Researcher: The starting design is a nanobody against a DUF7678 domain-containing protein from Selenomonas.

The target sequence, possibly a single domain, is: MYTHGTIQIENETFTYDAKHFDEPSEYGIEGGRISKLGIRKGREVVLNYDRGWVIEPETEGAQLALLAICQKLN

The nanobody, numbered sequentially along its chain, is: EVQLVESGGGLVQPGGSLRLSCTASGMISENPIVGWYRQAPGNQRELAATIIGGGLPFYADSVKGRFTISRDKNTVYLQMNSLKPEDTAVYYCHLVFLVTEDDTDHYWGQGTQVTVSS

In silico complex, binder last:
Amino acid sequence: MYTHGTIQIENETFTYDAKHFDEPSEYGIEGGRISKLGIRKGREVVLNYDRGWVIEPETEGAQLALLAICQKLN
Amino acid sequence: EVQLVESGGGLVQPGGSLRLSCTASGMISENPIVGWYRQAPGNQRELAATIIGGGLPFYADSVKGRFTISRDKNTVYLQMNSLKPEDTAVYYCHLVFLVTEDDTDHYWGQGTQVTVSS
Repeated sequence: MYTHGTIQIENETFTYDAKHFDEPSEYGIEGGRISKLGIRKGREVVLNYDRGWVIEPETEGAQLALLAICQKLN
Repeated sequence: EVQLVESGGGLVQPGGSLRLSCTASGMISENPIVGWYRQAPGNQRELAATIIGGGLPFYADSVKGRFTISRDKNTVYLQMNSLKPEDTAVYYCHLVFLVTEDDTDHYWGQGTQVTVSS
């Protein structure tokens, strides 16, 4: 299942695309349901997970966005 | 209101180890982000390590492989191994959590000095 969305963290807007399943797996973030996640701030990719970390979130804003998306989908 | 208590700083020789602790008290949401920031003299404060939710850690490249962040209930630890003079800084515990999707709460500790010197 694919979900695209937007999320606001304080004064920043992030867009995201997630591939997620009904069941957790070893490929998911923290063994969760999200197997693929991209988060962008404008045109900048601030997080990319694809069955493993490709781009780790380096800012607090990106980490908060990850937390919020995981609370919804993971 | 959340209160943060830091400990574990000190003076250590290069190659040594220190373990920082940050204990949070007060009303805390589930799965906050807890981080250690550091500020060396003349520099801006920078993120060293964070732990998200149930135990997902992220590290700055400068400390990766040497520092380990971990969480036990309301206490977050930063184990610092193979310390170098460039790790000398004041280390601040930082806690942040979502009140709502676009509203966050931030808390900072008072800072603990880490000095790595021959």

How does it sit?

Modeller: The structures and binding outcomes here are all predictions from modelled complexes, not measurements. The binder's CDR loops gather around a target helix bearing Glu60, Gln63, Leu64, Leu67 and Ala68. CDR2 also reaches target loops around Glu30 and Trp53, while CDR3 extends to the stretch from Ile7 to Glu10. Each mutant is compared with the template, meaning the best design so far.

Researcher: Take a binder with leucine in place of Phe58 in CDR2 and, in CDR3, tyrosine in place of Val96, glycine in place of Leu98 and serine in place of Glu101.

Modeller: Phe58 lies against target Trp53, Glu56, Pro57, Gln63 and Leu66. Val96 and Leu98 meet target Leu64, Leu98 also touches Ala68, and Glu101 contacts Ile7 and forms a salt bridge with Lys72. The mutant ranks far worse, with no reliable binding arrangement. So much packing changes that no single cause stands out.

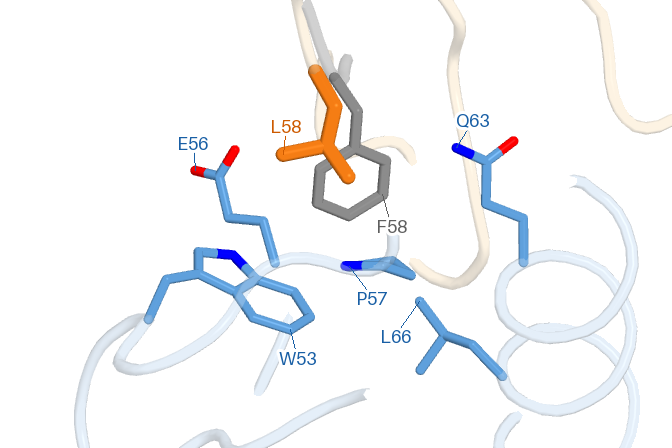
Leucine in place of Phe58, overlaid on the template's pose near target Trp53 and Pro57, with the old side chain gray, the new one orange and target residues blue. Only one of the repeated predictions is pictured each time, with dashes for its possible hydrogen bonds; a bond that most other predictions lack is treated as absent in the text.

Researcher: What about valine in place of Ile52, methionine in place of Leu56, isoleucine in place of Val96 and methionine in place of Leu98?

Modeller: In CDR2, Ile52 rests on target Gln63, and Leu56 on Glu30 and Trp53; the other two cover target Leu64. The set is predicted to be very damaging and yields no trustworthy pose. All the changes stay hydrophobic, so shape may be the problem.

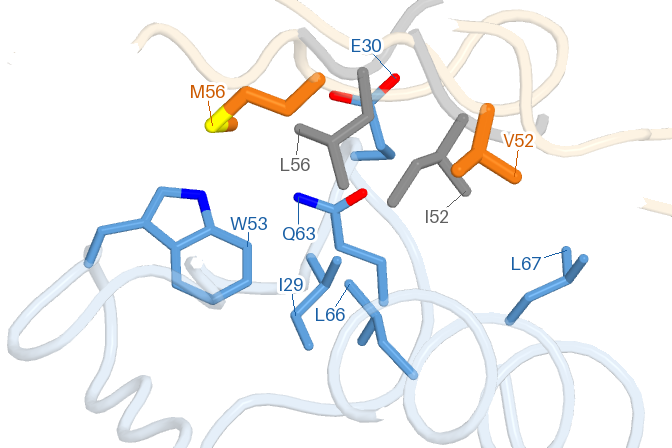
Methionine in place of Leu56 and valine in place of Ile52, overlaid near target Trp53 and Gln63.

Researcher: Suppose we have leucine in place of Asn31, asparagine in place of Thr50, glutamate in place of Phe58 and arginine in place of Glu101.

Modeller: Asn31 in CDR1 grazes target Leu67, Thr50 in CDR2 hydrogen-bonds to target Gln63, and Phe58 and Glu101 sit as before. The modelled interface deteriorates sharply, leaving the pose uncertain. Repulsion could contribute, since Glu58 would face target Glu56, and Arg101 target Lys72.

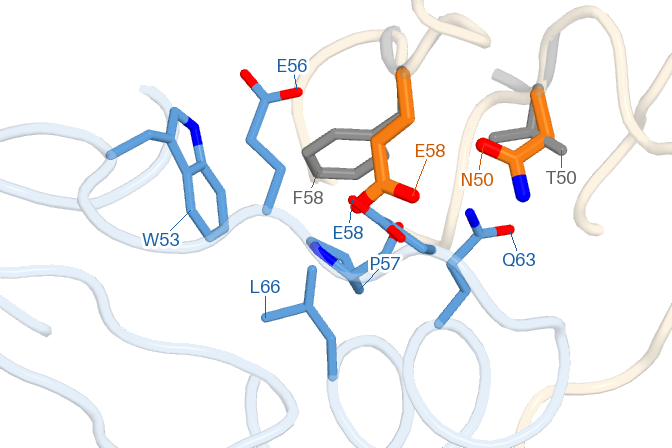
Glutamate in place of Phe58 and asparagine in place of Thr50, overlaid near target Glu56 and Gln63.

Researcher: And histidine in place of Val96, alone?

Modeller: Valine's partner is target Leu64. The change is expected to hurt badly, and no dependable complex emerges. A bulkier, polar ring probably fits poorly against that leucine.

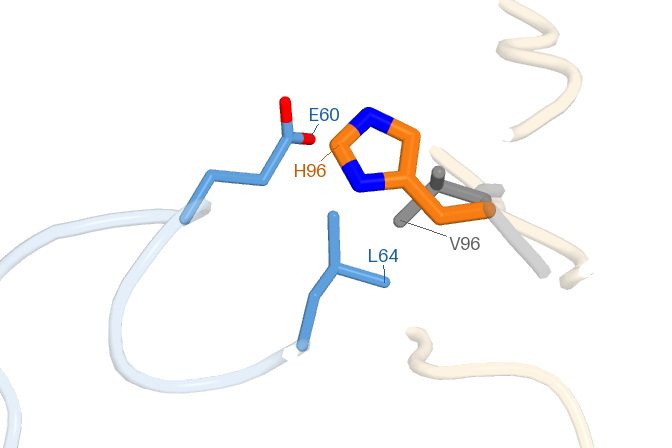
Histidine in place of Val96, overlaid near target Glu60 and Leu64.

Researcher: How does lysine in place of Val96 fare?

Modeller: It replaces the same nonpolar contact and ranks worse. Lysine still reaches target Leu64 and adds a salt bridge to Glu60, while the binder's Gly55 backbone gains a hydrogen bond to target Glu30. Those gains may not repay the cost of partly burying a charge.

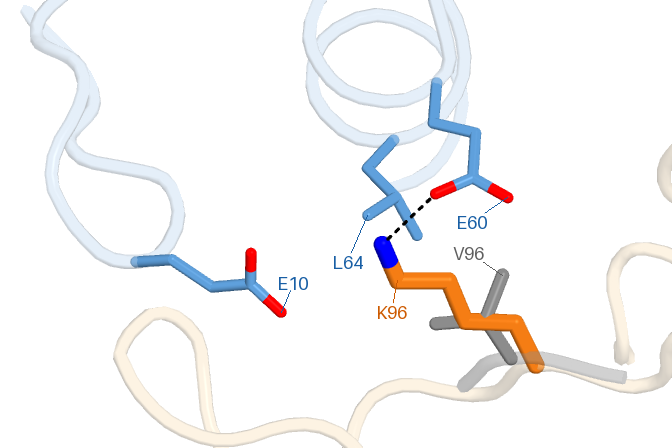
Lysine in place of Val96, with target Glu10, Glu60 and Leu64.

Researcher: What does valine in place of Phe58 do?

Modeller: The ring spans the target patch around Trp53, Pro57 and Leu66. This change is predicted to be severely damaging, with no convincing pose. Valine is hydrophobic too, but presumably too short to cover that surface.

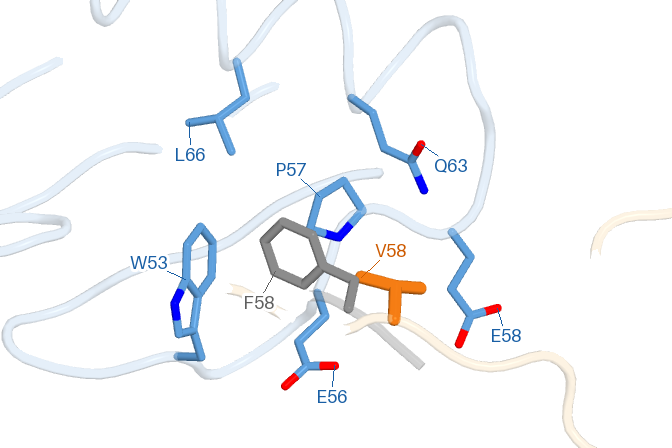
Valine in place of Phe58, overlaid near target Trp53, Pro57 and Leu66.

Researcher: Consider threonine in place of Ile52, leucine in place of Phe58, and glutamate in place of both Val96 and Asp102.

Modeller: These residues touch target Gln63, the Trp53 patch, Leu64 and Gln8, respectively. The mutant ranks much worse and cannot be placed reliably. It includes changes at 58 and 96, both already sensitive alone, so it says little about the others.

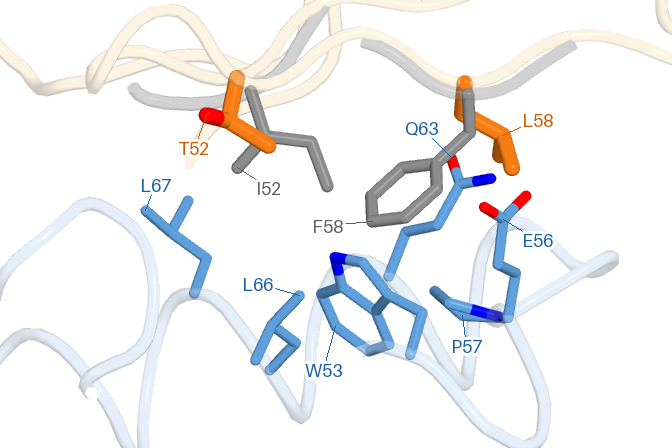
Leucine in place of Phe58 and threonine in place of Ile52, overlaid near target Trp53 and Gln63.

Researcher: How about asparagine in place of Leu56, tyrosine in place of Phe58, lysine in place of His94 and tyrosine in place of His106?

Modeller: Leu56 and Phe58 share target Trp53. In CDR3, His94 hydrogen-bonds to target Glu60, and His106 to Glu10. The modelled interface deteriorates greatly, and the pose is unresolved. With both histidines gone, we cannot tell whether tyrosine alone would suit position 58.

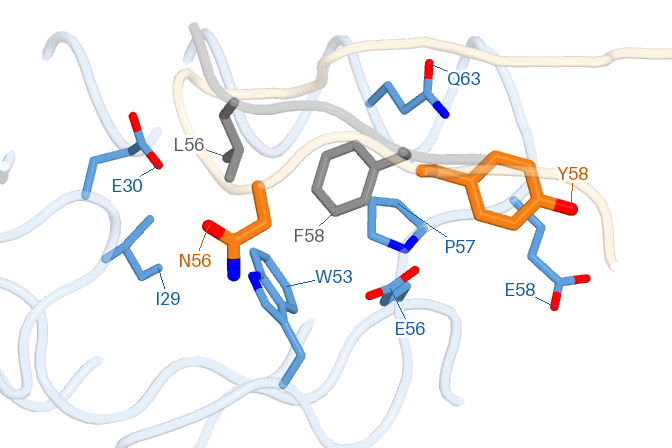
Tyrosine in place of Phe58 and asparagine in place of Leu56, overlaid near target Glu30 and Trp53.

Researcher: Within CDR2, what about glutamate in place of Ile52, valine in place of Gly55 and leucine in place of Phe58?

Modeller: Ile52 meets target Gln63, Gly55 skims target Glu30, and Phe58 covers its patch. Together the changes are expected to hurt considerably, giving no credible pose. Losing the ring could be enough, though the added charge or a less flexible loop may contribute.

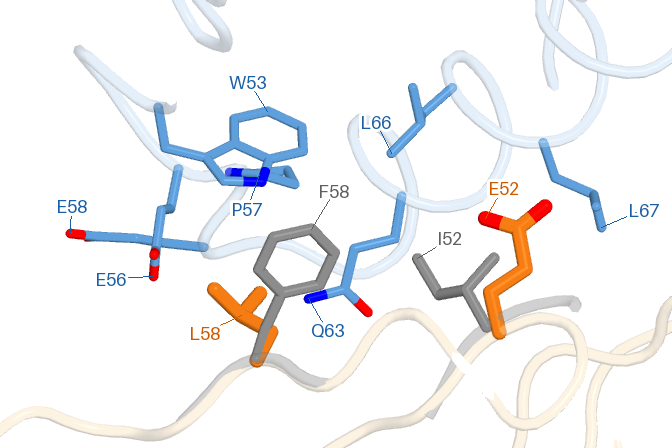
Leucine in place of Phe58 and glutamate in place of Ile52, overlaid near target Trp53 and Gln63.

Researcher: Now take aspartate in place of the binder's Glu30, alanine in place of Thr50, arginine in place of Ile52 and isoleucine in place of Leu56.

Modeller: That CDR1 glutamate has no steady partner. Thr50 and Ile52 meet target Gln63, and Leu56 touches target Glu30 and Trp53. This ranks far worse, without a dependable pose. Alanine cannot make threonine's hydrogen bond and arginine may crowd the helix, but neither effect is isolated.

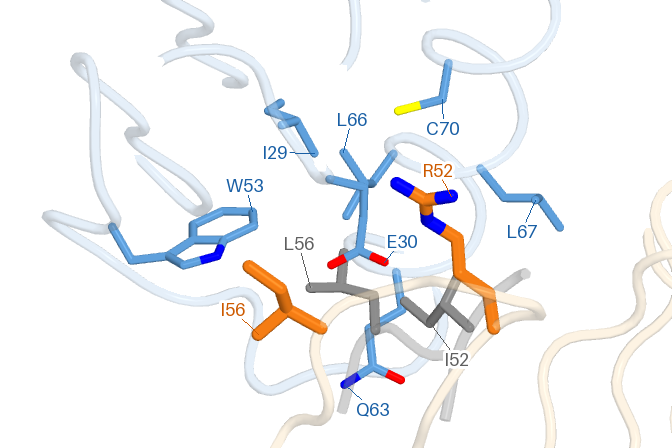
Arginine in place of Ile52 and isoleucine in place of Leu56, overlaid near target Trp53 and Gln63.

Researcher: What follows from valine in place of Ile52, serine in place of Gly55, threonine in place of Glu101 and leucine in place of Thr104?

Modeller: The first three contact target Gln63, Glu30, and Ile7 with Lys72, respectively. Thr104 in CDR3 hydrogen-bonds to target Glu10 and touches Leu64. The combination is predicted to be advantageous and becomes the template.

Val52 keeps the Gln63 contact, though Thr50 packs there less. Ser55 hydrogen-bonds to target Glu30, Thr101 trades the salt bridge for packing on target Ile7 and Ile9, and Leu104 lies against Glu10 and Leu64. Extra nonpolar contact and the serine bond plausibly outweigh the losses, but the credit is shared.

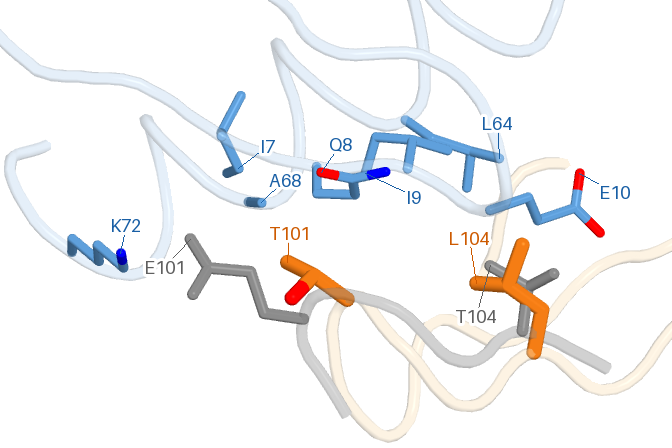
Threonine in place of Glu101 and leucine in place of Thr104, with target Ile7, Ile9, Glu10, Leu64 and Lys72.

Researcher: And isoleucine in place of Pro32?

Modeller: This CDR1 proline makes no lasting target contact. The modelled interface improves, and the change is carried forward. Ile32 only brushes target Leu67, but neighbouring Asn31 gains a hydrogen bond to target Gln71. Removing proline's backbone constraint may let the loop settle differently.

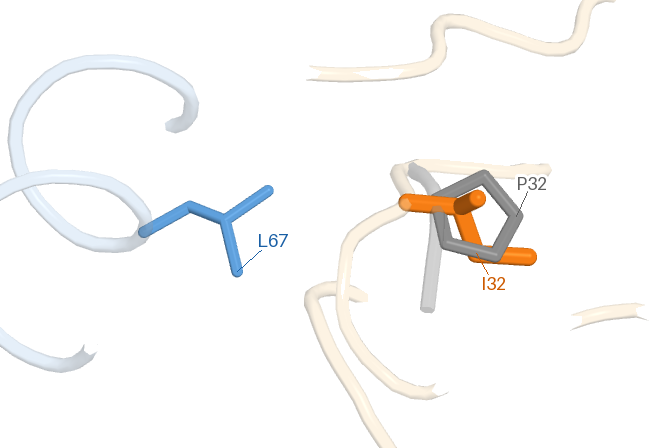
Isoleucine in place of Pro32, with target Leu67.

Researcher: What of glycine in place of Leu104?

Modeller: Leucine lies across target Glu10 and Leu64. The mutant ranks worse. Glycine hardly reaches Glu10 and leaves Leu64, while Leu56 loses target Trp53 and Thr101 loses Ile9. New contacts, including a backbone hydrogen bond between Asp102 and target Glu10, apparently cannot replace the missing hydrophobic cover.

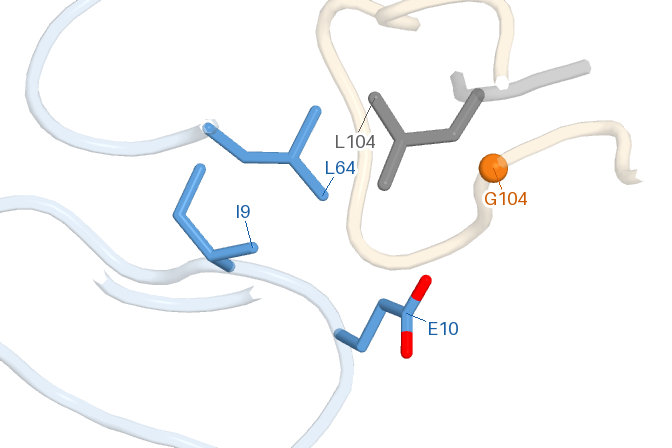
Glycine in place of Leu104, with target Ile9, Glu10 and Leu64.

Researcher: Take serine in place of Ile33, lysine in place of Leu56 and phenylalanine in place of Leu98.

Modeller: In this template, Ile33 in CDR1 touches target Gln63 and Leu64, Leu56 meets Glu30 and Trp53, and Leu98 rests on Leu67 and Ala68. The changes are predicted to be highly damaging, with no settled pose. Polar replacements may weaken the packing, or the rigid ring may crowd the helix.

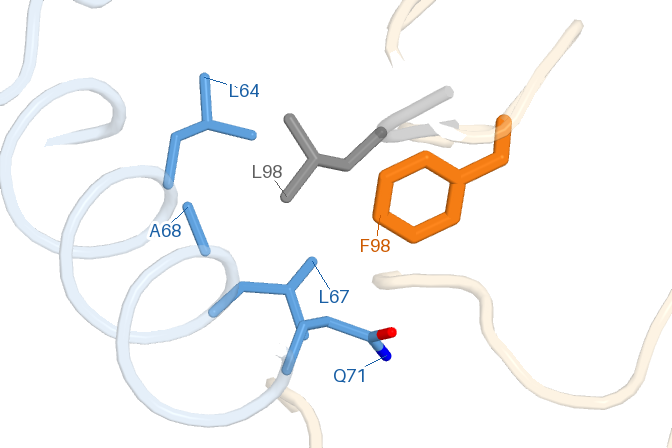
Phenylalanine in place of Leu98, overlaid near target Leu67, Ala68 and Gln71.

Researcher: What about valine in place of Ile33, methionine in place of Leu98 and phenylalanine in place of Leu104?

Modeller: Ile33 and Leu98 sit on the helix as just described, and Leu104 meets target Glu10 and Leu64. This set is expected to help and forms the new template.

Val33 keeps target Leu64, Met98 extends along Leu67 and Ala68 to Gln71, and Phe104 adds Ile9, which Thr101 releases. Thr50 regains its packing on target Gln63, and Val52 picks up Leu66. The hydrophobic surfaces seem to fit better, though no change is isolated.

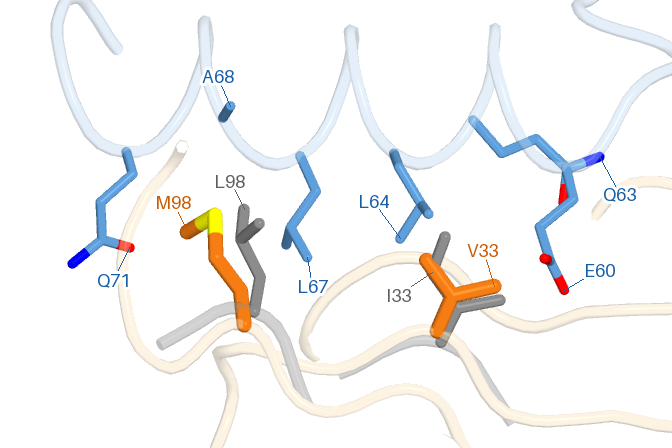
Methionine in place of Leu98 and valine in place of Ile33, with target Leu64, Leu67, Ala68 and Gln71.

Researcher: How does asparagine in place of Phe104 compare?

Modeller: The ring bridges target Ile9, Glu10 and Leu64. The modelled interface deteriorates substantially. Asparagine hydrogen-bonds to Glu10 but abandons both hydrophobic partners. Elsewhere, framework Tyr37 loses its bond to target Glu60 and CDR2 loses some helix packing, despite new contacts from Val96 and Thr101. As with glycine, the result suggests that nonpolar bulk matters here.

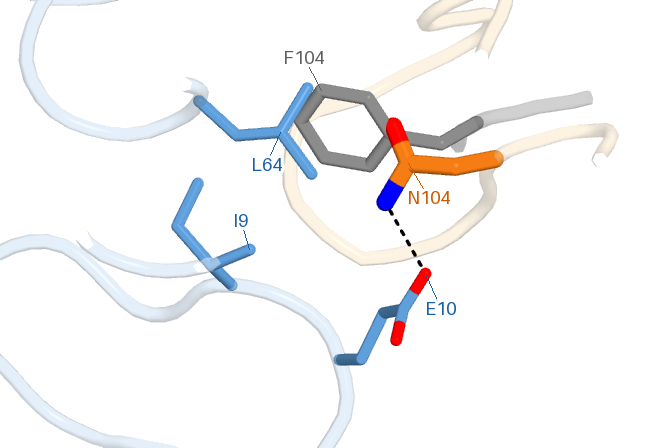
Asparagine in place of Phe104, with target Ile9, Glu10 and Leu64.

Researcher: And lysine in place of His106?

Modeller: Histidine hydrogen-bonds to target Glu10. Lysine ranks far worse and gives no reliable complex. A positive charge might seem suited to glutamate, so the ring's shape or bonding geometry may be what counts.

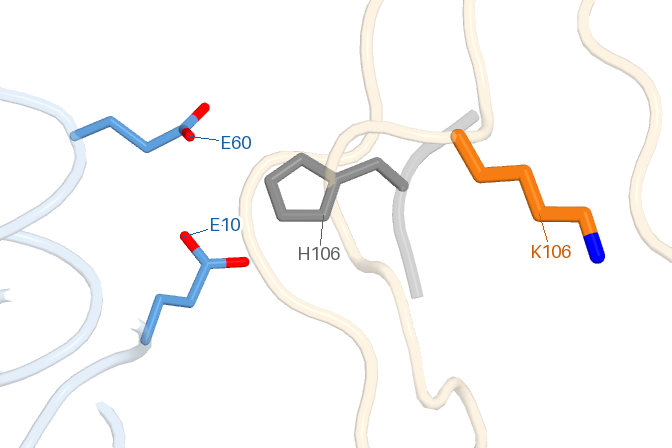
Lysine in place of His106, overlaid near target Glu10 and Glu60.

Researcher: What does methionine in place of Leu56 do by itself?

Modeller: Leucine contacts target Glu30 and Trp53. The change is predicted to be tolerated, ranking about level, so the template keeps leucine. Methionine retains Glu30 and exchanges Trp53 for Leu66, while His106 adds packing on target Glu10. It looks like an even trade.

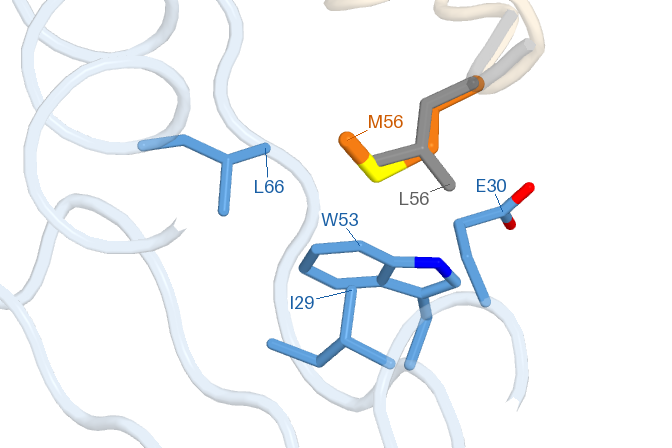
Methionine in place of Leu56, with target Glu30, Trp53 and Leu66.

Researcher: Consider valine in place of Ile32, tyrosine in place of Gly53, glutamate in place of Phe58 and tyrosine in place of Thr101.

Modeller: Ile32 and Gly53 lightly touch target Leu67, Phe58 covers the Trp53 patch, and Thr101 now rests on target Ala68. The set is expected to hurt severely, and its pose is indeterminate. Swapping the ring for an acid beside target Glu56 is a likely contributor, though the tyrosines could also clash.

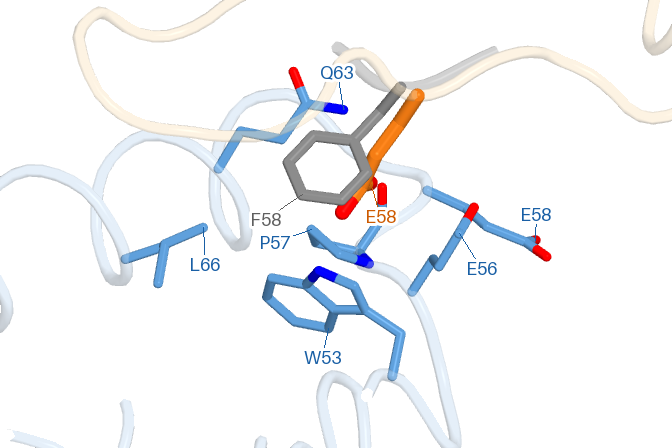
Glutamate in place of Phe58, overlaid near target Trp53, Glu56 and Pro57.

Researcher: Which design comes out best overall?

Modeller: The one carrying Ile32, Val33, Val52, Ser55, Met98, Thr101 and Phe104. It ranks far better than the start, and its predicted interface is confident.

Its sequence is: EVQLVESGGGLVQPGGSLRLSCTASGMISENIVVGWYRQAPGNQRELAATIVGGSLPFYADSVKGRFTISRDKNTVYLQMNSLKPEDTAVYYCHLVFMVTTDDFDHYWGQGTQVTVSS

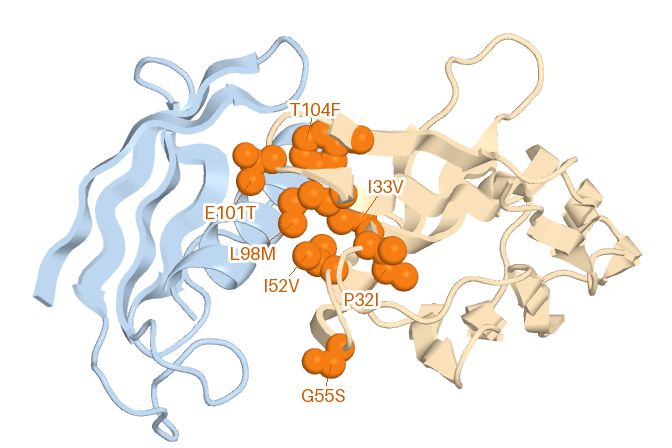
The final complex, with the target pale blue, the binder pale orange and side chains that differ from the start as orange spheres.

Researcher: So what does this target want from a binder?

Modeller: The predictions favor close hydrophobic cover of its helix and the neighbouring surfaces. On the binder, that means Phe58 across target Trp53, Pro57 and Leu66, compact Val96 against Leu64, and a large nonpolar residue at 104 reaching Leu64 and ideally Ile9. Val33, Val52 and Met98 complete the packing, although their support comes from combined changes. Position 56 accepts leucine or methionine, and 32 prefers isoleucine to proline.

Around that core, the favored design hydrogen-bonds His106 to target Glu10, His94 and Tyr37 to Glu60, Thr50 to Gln63 and Ser55 to Glu30, while framework Lys64 pairs with target Glu56. The predictions argue against shrinking 58, putting bulky polar residues at 96, making 104 tiny or polar, or using lysine at 106. Here, a new salt bridge or hydrogen bond is not expected to make up for a poorer hydrophobic fit.